# Substitutions in a two-helix minibinder against a mycoplasmal DivIVA-domain protein

A tyrosine partway along a helix stands out at this site: aromatic, with a hydroxyl that can hydrogen-bond, and close to leucine and isoleucine side chains. It belongs to a DivIVA domain-containing protein from Mycoplasma, shown here as a sequence that may be only one of its domains. Structures and binding outcomes alike are computed, not measured.

Target sequence: MKKLNLKSELILNKKFSTELSGYNAKEVDQYLDEILSDYRVYEEKVRVQRLSINEKNELLSDRDEEIERMTLEIETLKSQLSKAEEASSGSLKQEIEELKRQFSKIK

Starting binder, 90 residues: MLEELKEELEEDREEAEKIKRFLVAALRLLKRIRKALKASGEGDERREKRIELVDFLIGFSENSLEELDERIEAIDELIERIEEEMRRSH

Predicted structure:
Amino acid sequence: MKKLNLKSELILNKKFSTELSGYNAKEVDQYLDEILSDYRVYEEKVRVQRLSINEKNELLSDRDEEIERMTLEIETLKSQLSKAEEASSGSLKQEIEELKRQFSKIK
Amino acid sequence: MLEELKEELEEDREEAEKIKRFLVAALRLLKRIRKALKASGEGDERREKRIELVDFLIGFSENSLEELDERIEAIDELIERIEEEMRRSH
């Protein structure tokens, strides 16, 4: 991890004394140098995070495509199963009626 | 896999928020420095160079904050998509 000169909490809590109304140039230069150094660290973190987010967005898009493909296949299989069940139900009805005829003969 | 991706995005979101807090704090400090430099009454070249640097950093920081806001919105949209996908998987 790169070392940071200033952290956000330190910047927020830093008190510019009223002595800075005398405009101490060395103190101003020190603050600017520290801000510049920390800004470079944050710029690199922003760049790396952008790449990471782009990779995650691509992964989600690829997953969305695979899910869509699987959804269409499931819908196809559901249609095929429904047709098979209708055919089997019809055949089963015929078998039941034939058994009823056979039972009537026994009576 | 979706839960891990969501956790990574939440970490990315938190890092972006940390960077925003730094930039907001840096902007406040930069604006105070600019005010002090302009009030000094010194007209030398070093003062003008410091003002130019401060103005550049202020502009760059403001643009970076806008970009980070857009990034956080994009992350939030990705998290919402993942949460929706996880609900539909059941």

The tyrosine is Tyr39 of the target. Leu32, Ile35 and Leu36 lie before it; Tyr42 and Val46 follow. Further along, the surface turns polar and charged, with Gln49, Arg50, Lys56, Arg63 and Asp64. At the other end, loops carry Phe16 and Tyr23. The starting binder has no reliably predicted placement on this surface, so its contacts are unknown. Each mutant below is compared with the working design, the best so far.

## 1. Ile19 to Arg with Arg21 to Gln

This mutant joins two substitutions in the binder's first helix, Ile19 to Arg and Arg21 to Gln, and is less likely to bind, by the model. Neither version has a dependable pose, so contacts cannot explain the loss. Placing a charge where a nonpolar side chain stood may be unfavorable. The starting binder remains the working design.

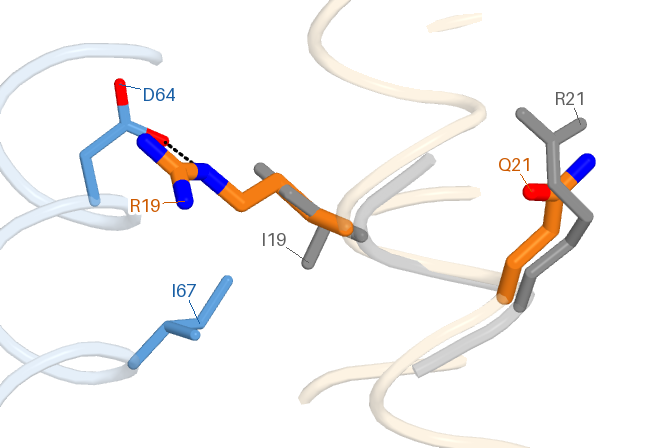
Close-up of Ile19 to Arg and Arg21 to Gln, old side chains gray and new ones orange, with target residues Asp64 and Ile67 in blue; the old binder is laid onto the new pose. In every panel, a dashed line is a polar contact in that particular model; the text goes by what most predictions agree on, which may be fewer bonds.

## 2. Glu15 to Gln with Ala25 to Gly

Glu15 to Gln removes a negative charge and Ala25 to Gly removes a methyl group, both in the first helix. Together they are predicted to be harmless, with no real change in either direction. The placement stays uncertain, so no contact accounts for this. The working design is unchanged.

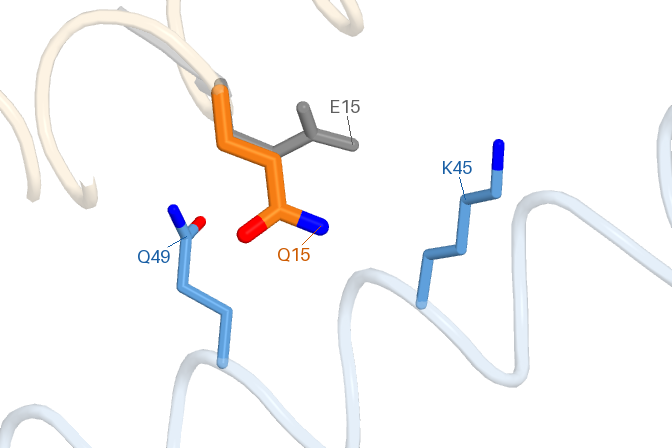
Close-up of Glu15 to Gln, with Lys45 and Gln49 of the target.

## 3. Leu5 to Ile with Leu30 to Gln

Here Leu5 to Ile is a swap between nonpolar side chains, while Leu30 to Gln introduces a polar one. The pair is computed to be neutral. Both residues lie in the first helix, but without a trustworthy pose their roles at the target cannot be read. Neither substitution is kept.

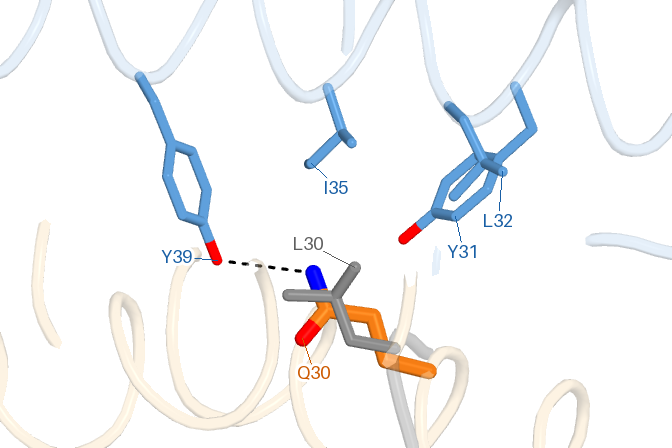
Close-up of Leu30 to Gln, with Tyr31, Leu32, Ile35 and Tyr39 of the target.

## 4. Leu2 to Trp with Glu15 to Gln

Leu2 to Trp puts a large aromatic near the start of the first helix, and Glu15 to Gln returns beside it. The model predicts about the same binding as before. Contacts remain undefined, so the result says little about whether either side chain meets the target. The starting binder is retained.

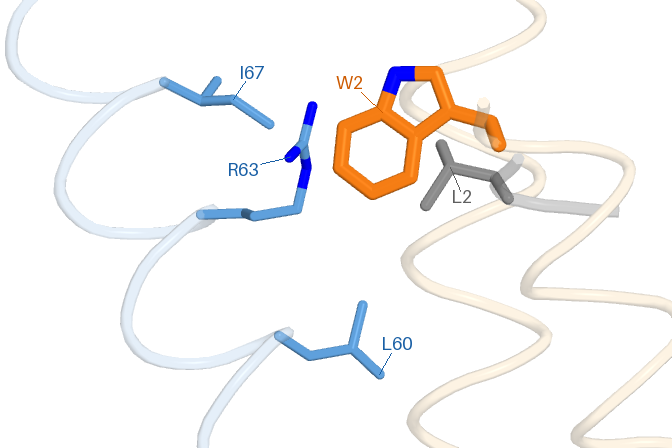
Close-up of Leu2 to Trp, with Leu60, Arg63 and Ile67 of the target.

## 5. Ala16 to Arg with Ile33 to Glu

Both substitutions, Ala16 to Arg and Ile33 to Glu, add charge to the first helix, and the combination is computed to be unfavorable. With no settled pose before or after, the cause is open; charge replacing nonpolar surface is one possibility. The two effects cannot be separated, and neither substitution goes forward.

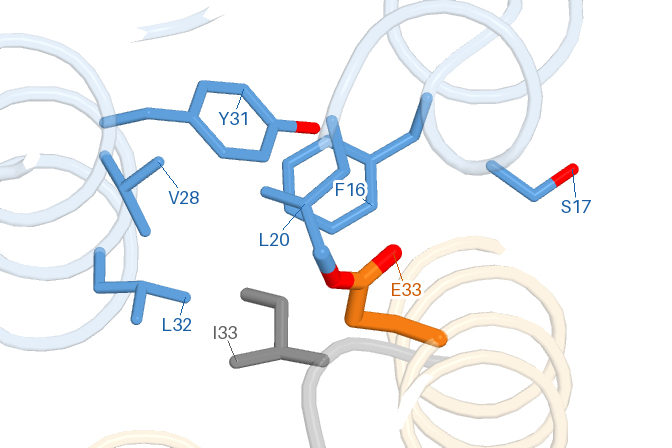
Close-up of Ile33 to Glu, with Phe16, Ser17, Leu20, Val28, Tyr31 and Leu32 of the target.

## 6. Ala16 to Gln with Phe60 to Val

Ala16 to Gln adds a longer, uncharged side chain in the first helix, and Phe60 to Val trims an aromatic in the second. Predicted binding is essentially unchanged. As before, the model offers no firm placement from which to explain this. The working design stays as it is.

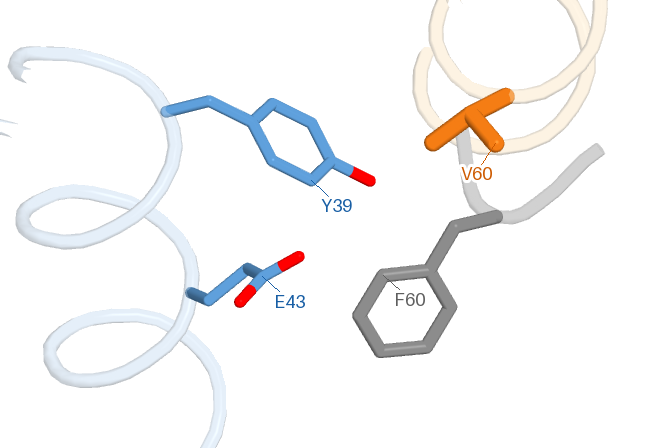
Close-up of Phe60 to Val, with Tyr39 and Glu43 of the target.

## 7. Phe22 to Trp with Arg71 to Leu

Phe22 to Trp enlarges an aromatic in the first helix, and Arg71 to Leu replaces a charge in the second. This mutant is predicted to bind far more tightly, and becomes the working design.

It also has a confident pose. The Trp22 side chain hydrogen-bonds to the backbone of the target's Leu6 and packs against Lys7, Ser8, Ile11, Ile35, Asp38, Tyr39 and Tyr42. Leu71 lies against Gln49, Arg50 and Ile53. Tryptophan's broad aromatic surface plausibly helps, but the old contacts are unknown and the two substitutions are not separated.

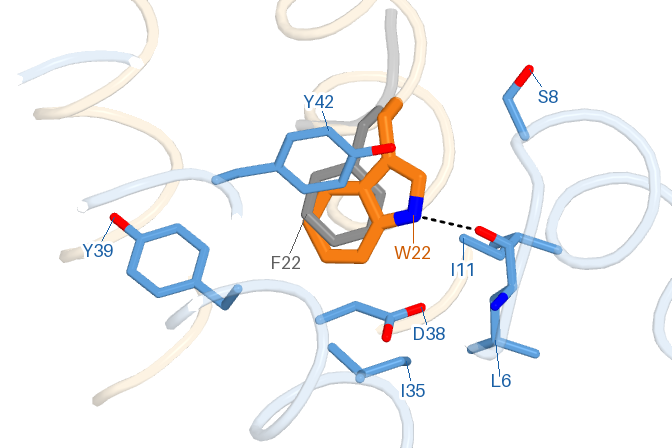
Close-up of Phe22 to Trp, with Leu6, Ser8, Ile11, Ile35, Asp38, Tyr39 and Tyr42 of the target.

## 8. Leu5 to Gln with Glu67 to Met

Leu5 to Gln makes a nonpolar position polar; Glu67 to Met does the reverse in the second helix. A large predicted loss follows, and the confident pose disappears. In the working design, Leu5 packs against the target's Lys56 and Leu60, while the backbone of Glu67 hydrogen-bonds to Arg50. Glutamine may suit Leu60 less well than leucine does, though Met67 could share the blame. Both substitutions are dropped.

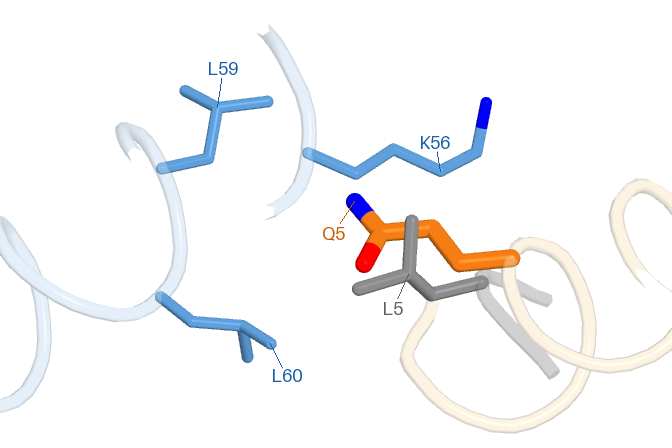
Close-up of Leu5 to Gln, with Lys56, Leu59 and Leu60 of the target.

## 9. Ala16 to Lys with Leu57 to Ala

Ala16 to Lys lengthens and charges one side chain, while Leu57 to Ala shortens another. The mutant is much less likely to bind, by the model, and its pose is no longer reliable. Beforehand, Ala16 only grazes the target's Gln49, and Leu57 lightly touches Leu32 and Leu36. Losing leucine's nonpolar bulk may matter, but Lys16 is not ruled out. The working design stands.

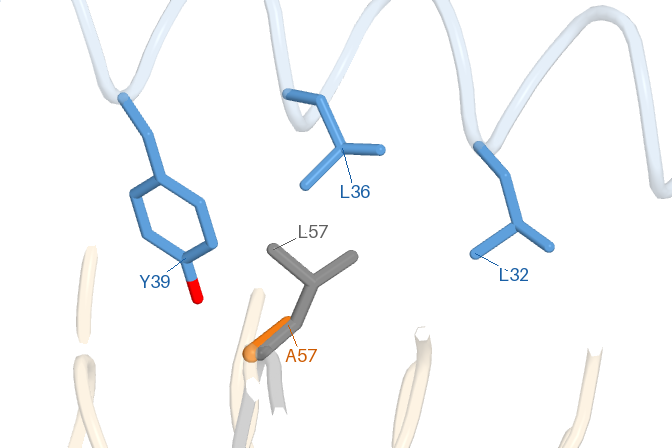
Close-up of Leu57 to Ala, with Leu32, Leu36 and Tyr39 of the target.

## 10. Leu5 to Ala with Glu85 to Lys

Leu5 to Ala shrinks a nonpolar side chain, and Glu85 to Lys reverses a charge near the end of the second helix. Together they are predicted to be strongly harmful, again without a dependable pose. The working design has Leu5 against the target's Lys56 and Leu60, and Glu85 in a salt bridge with Arg63, though close to the like-charged Asp64. Alanine's smaller surface at position 5 is a possible reason. Neither substitution is retained.

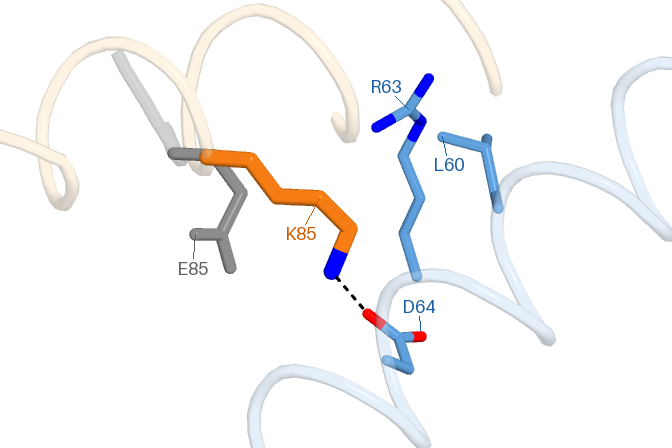
Close-up of Glu85 to Lys, with Leu60, Arg63 and Asp64 of the target.

## 11. Glu85 to Arg with Ser89 to Gly

Glu85 to Arg reverses the same charge, now alongside Ser89 to Gly near the binder's end. The model sees no meaningful change. Glu85 pairs with the target's Arg63; Arg85 instead packs against Asp64 and forms a salt bridge with it. One ionic partner probably compensates for the other. Residue 89 has no lasting contact in either version. The working design is not replaced.

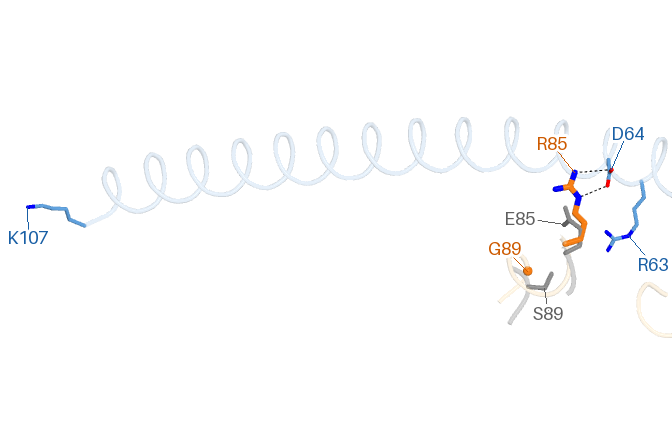
Close-up of Glu85 to Arg and Ser89 to Gly, with Arg63, Asp64 and Lys107 of the target.

## 12. Leu30 to Phe with Glu67 to Gln

Leu30 to Phe brings in an aromatic, and Glu67 to Gln removes a charge. The mutant is predicted to bind more weakly, even though Phe30 gains packing: Leu30 just reaches the target's Leu32, whereas Phe30 lies against Leu32, Ile35 and Tyr39.

Elsewhere, the backbone hydrogen bond from residue 67 to Arg50 is lost, Leu53 and Val54 no longer pack on Leu32, and Ser64 leaves Tyr39, although Ser61 gains a hydrogen bond to Tyr39. The larger ring may disturb its neighbors. Both substitutions are set aside.

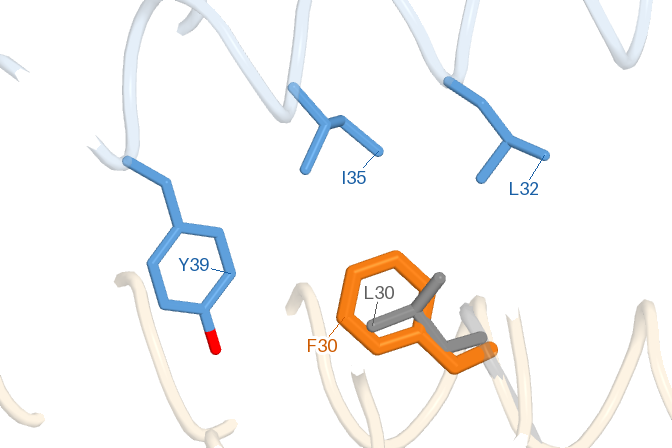
Close-up of Leu30 to Phe, with Leu32, Ile35 and Tyr39 of the target.

## 13. Asp12 to Gln with Phe60 to Ser

Asp12 to Gln neutralizes a charge in the first helix, and Phe60 to Ser exchanges a large aromatic for a small polar residue in the second. This pair is computed to be favorable, and both substitutions enter the working design.

Asp12 forms a salt bridge with the target's Lys56 and packs on Gln49 and Ile53. Gln12 hydrogen-bonds to Ser52 and Lys56 instead, keeping the backbone hydrogen bond to Gln49. Residue 60 keeps its backbone hydrogen bond to Tyr39 and its packing there, but leaves Glu43. Leu57 now packs on Leu36, and Glu67 on Val46, while Ser64 loses Tyr39. A smaller residue 60 may fit better; the pair does not prove it.

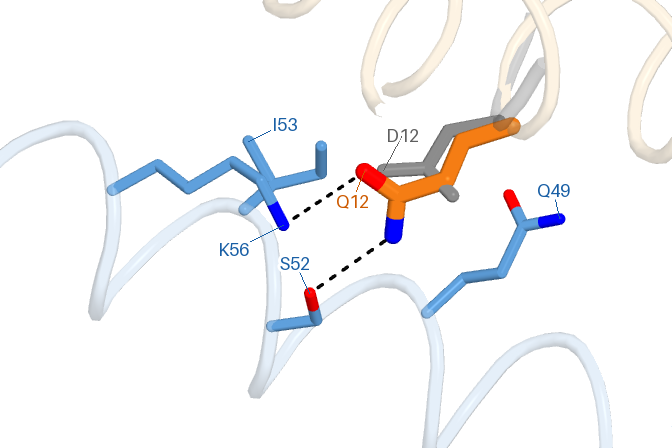
Close-up of Asp12 to Gln, with Gln49, Ser52, Ile53 and Lys56 of the target.

## 14. Leu71 to Asn with Ile82 to Ala

Leu71 to Asn makes a nonpolar position polar, and Ile82 to Ala shortens a side chain later in the second helix. Predicted binding holds level. Asn71 hydrogen-bonds to the target's Gln49 and Arg50 and still packs on Arg50 and Ile53, whereas Ala82 merely skims Leu60, where Ile82 packs.

Arg46 gains a salt bridge with Asp29 and Leu78 gains packing on Lys56, while Trp22 loses Ile35. These gains and losses may offset one another. The working design keeps Leu71 and Ile82.

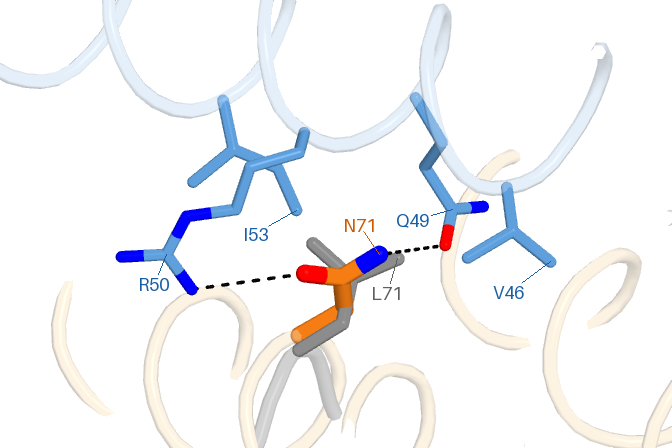
Close-up of Leu71 to Asn, with Val46, Gln49, Arg50 and Ile53 of the target.

## 15. Gln12 to Glu with Ser60 to Ala

Gln12 to Glu restores a negative charge, and Ser60 to Ala removes a hydroxyl. The change is predicted to be harmless, but brings no advantage. Glu12 recovers a salt bridge with the target's Lys56 and keeps hydrogen bonds to Gln49 and Ser52. Ala60 retains the backbone hydrogen bond to Tyr39 and the packing on it. Contacts also appear from Met1 to Arg63 and from Glu15 to Gln49. The likeliest reading is that both versions meet the same needs. The working design stays with Gln12 and Ser60.

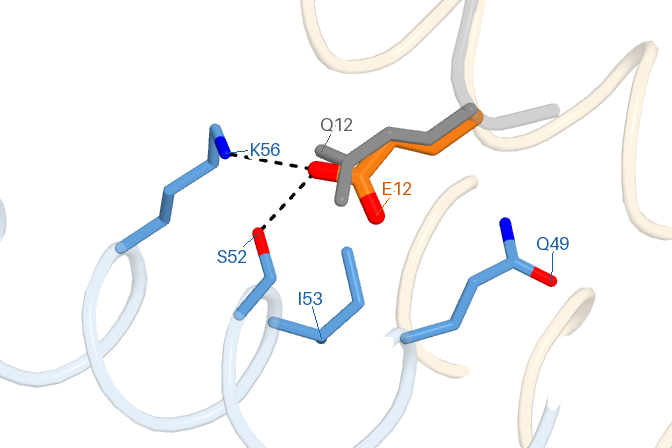
Close-up of Gln12 to Glu, with Gln49, Ser52, Ile53 and Lys56 of the target.

## 16. Ala25 to Ile with Leu68 to Tyr

Ala25 to Ile adds bulk in the first helix, and Leu68 to Tyr adds a hydroxylated aromatic in the second. The model predicts a large loss. Ala25 packs on the target's Ser8, Ile11 and Leu12; Ile25 keeps only Leu12. Tyr68 still packs on Val46, and its side chain hydrogen-bonds to the backbone of Tyr42 and Val46.

Ile19 leaves Val46, Trp22 leaves Tyr39, and Gln12 trades its backbone hydrogen bond to Gln49 for a side-chain one. Glu70 gains a salt bridge with Arg50. Isoleucine may be too bulky at position 25, but the pair leaves this unproven. Neither substitution is adopted.

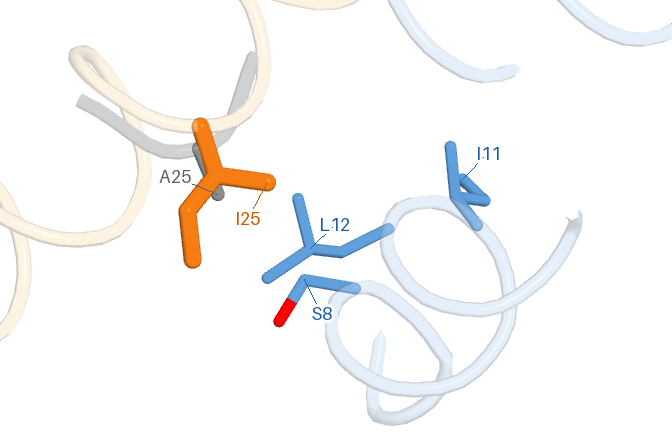
Close-up of Ala25 to Ile, with Ser8, Ile11 and Leu12 of the target.

## 17. Ala36 to Asn with Leu71 to Asn

Ala36 to Asn adds a polar side chain late in the first helix, and Leu71 to Asn is tried again with this new partner. The result is a predicted gain, and both substitutions join the working design.

Ala36 packs on the target's Tyr23; Asn36 does so too, while its side chain hydrogen-bonds to the backbone of Tyr23. Asn71 again exchanges packing on Gln49 for hydrogen bonds to Gln49 and Arg50, and Gln12 now packs on Gln49. The added polar contacts may help, but how much each asparagine contributes is unresolved.

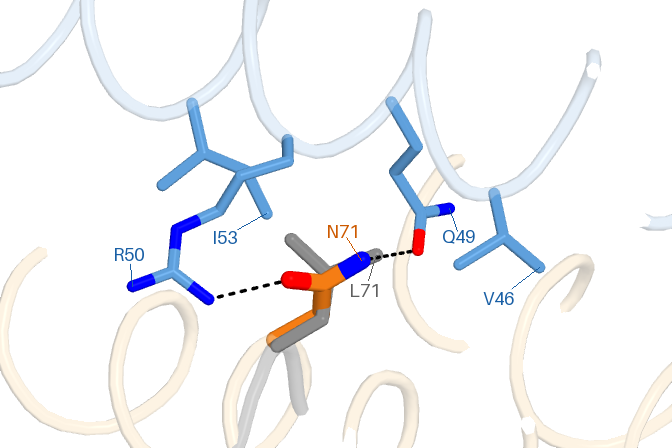
Close-up of Leu71 to Asn, with Val46, Gln49, Arg50 and Ile53 of the target.

## The final design

The last mutant is the best overall, and is predicted to bind far more tightly than the starting binder. It carries Gln12, Trp22, Asn36, Ser60 and Asn71.

Final binder: MLEELKEELEEQREEAEKIKRWLVAALRLLKRIRKNLKASGEGDERREKRIELVDFLIGSSENSLEELDENIEAIDELIERIEEEMRRSH

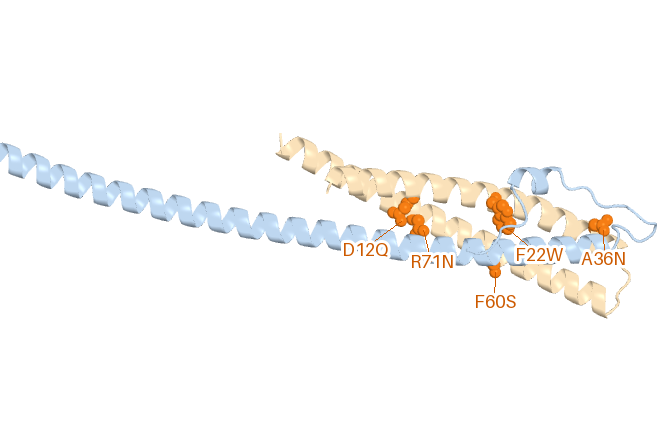
The whole final complex, target pale blue and binder pale orange, with the side chains that differ from the starting binder as orange spheres.

## What this target wants from a binder

Around the target's Tyr39, the predictions favor a broad aromatic at binder position 22, where Trp22 also reaches Leu6, and a small residue at position 60, where serine and alanine do equally well. Nonpolar side chains suit the neighboring surface: Leu57 beside Leu36 and Tyr39, and Ile19 beside Tyr42 and Val46. Alanine looks preferable to isoleucine at position 25.

Toward the charged end, leucine at position 5 appears valuable against Lys56 and Leu60, since both glutamine and alanine there accompany large predicted losses. Position 12 needs a side chain able to engage Ser52 and Lys56, and glutamine and glutamate serve about equally. Position 71 accepts leucine or asparagine beside Arg50. Position 85 tolerates either charge, because Arg63 and Asp64 offer opposite partners. By the loops, Asn36 suits the backbone of Tyr23.

The predictions advise against positive charge at position 16, polar or shortened replacements for Leu5, and extra bulk at positions 25 and 30. These cautions remain provisional, because every substitution is tested alongside another.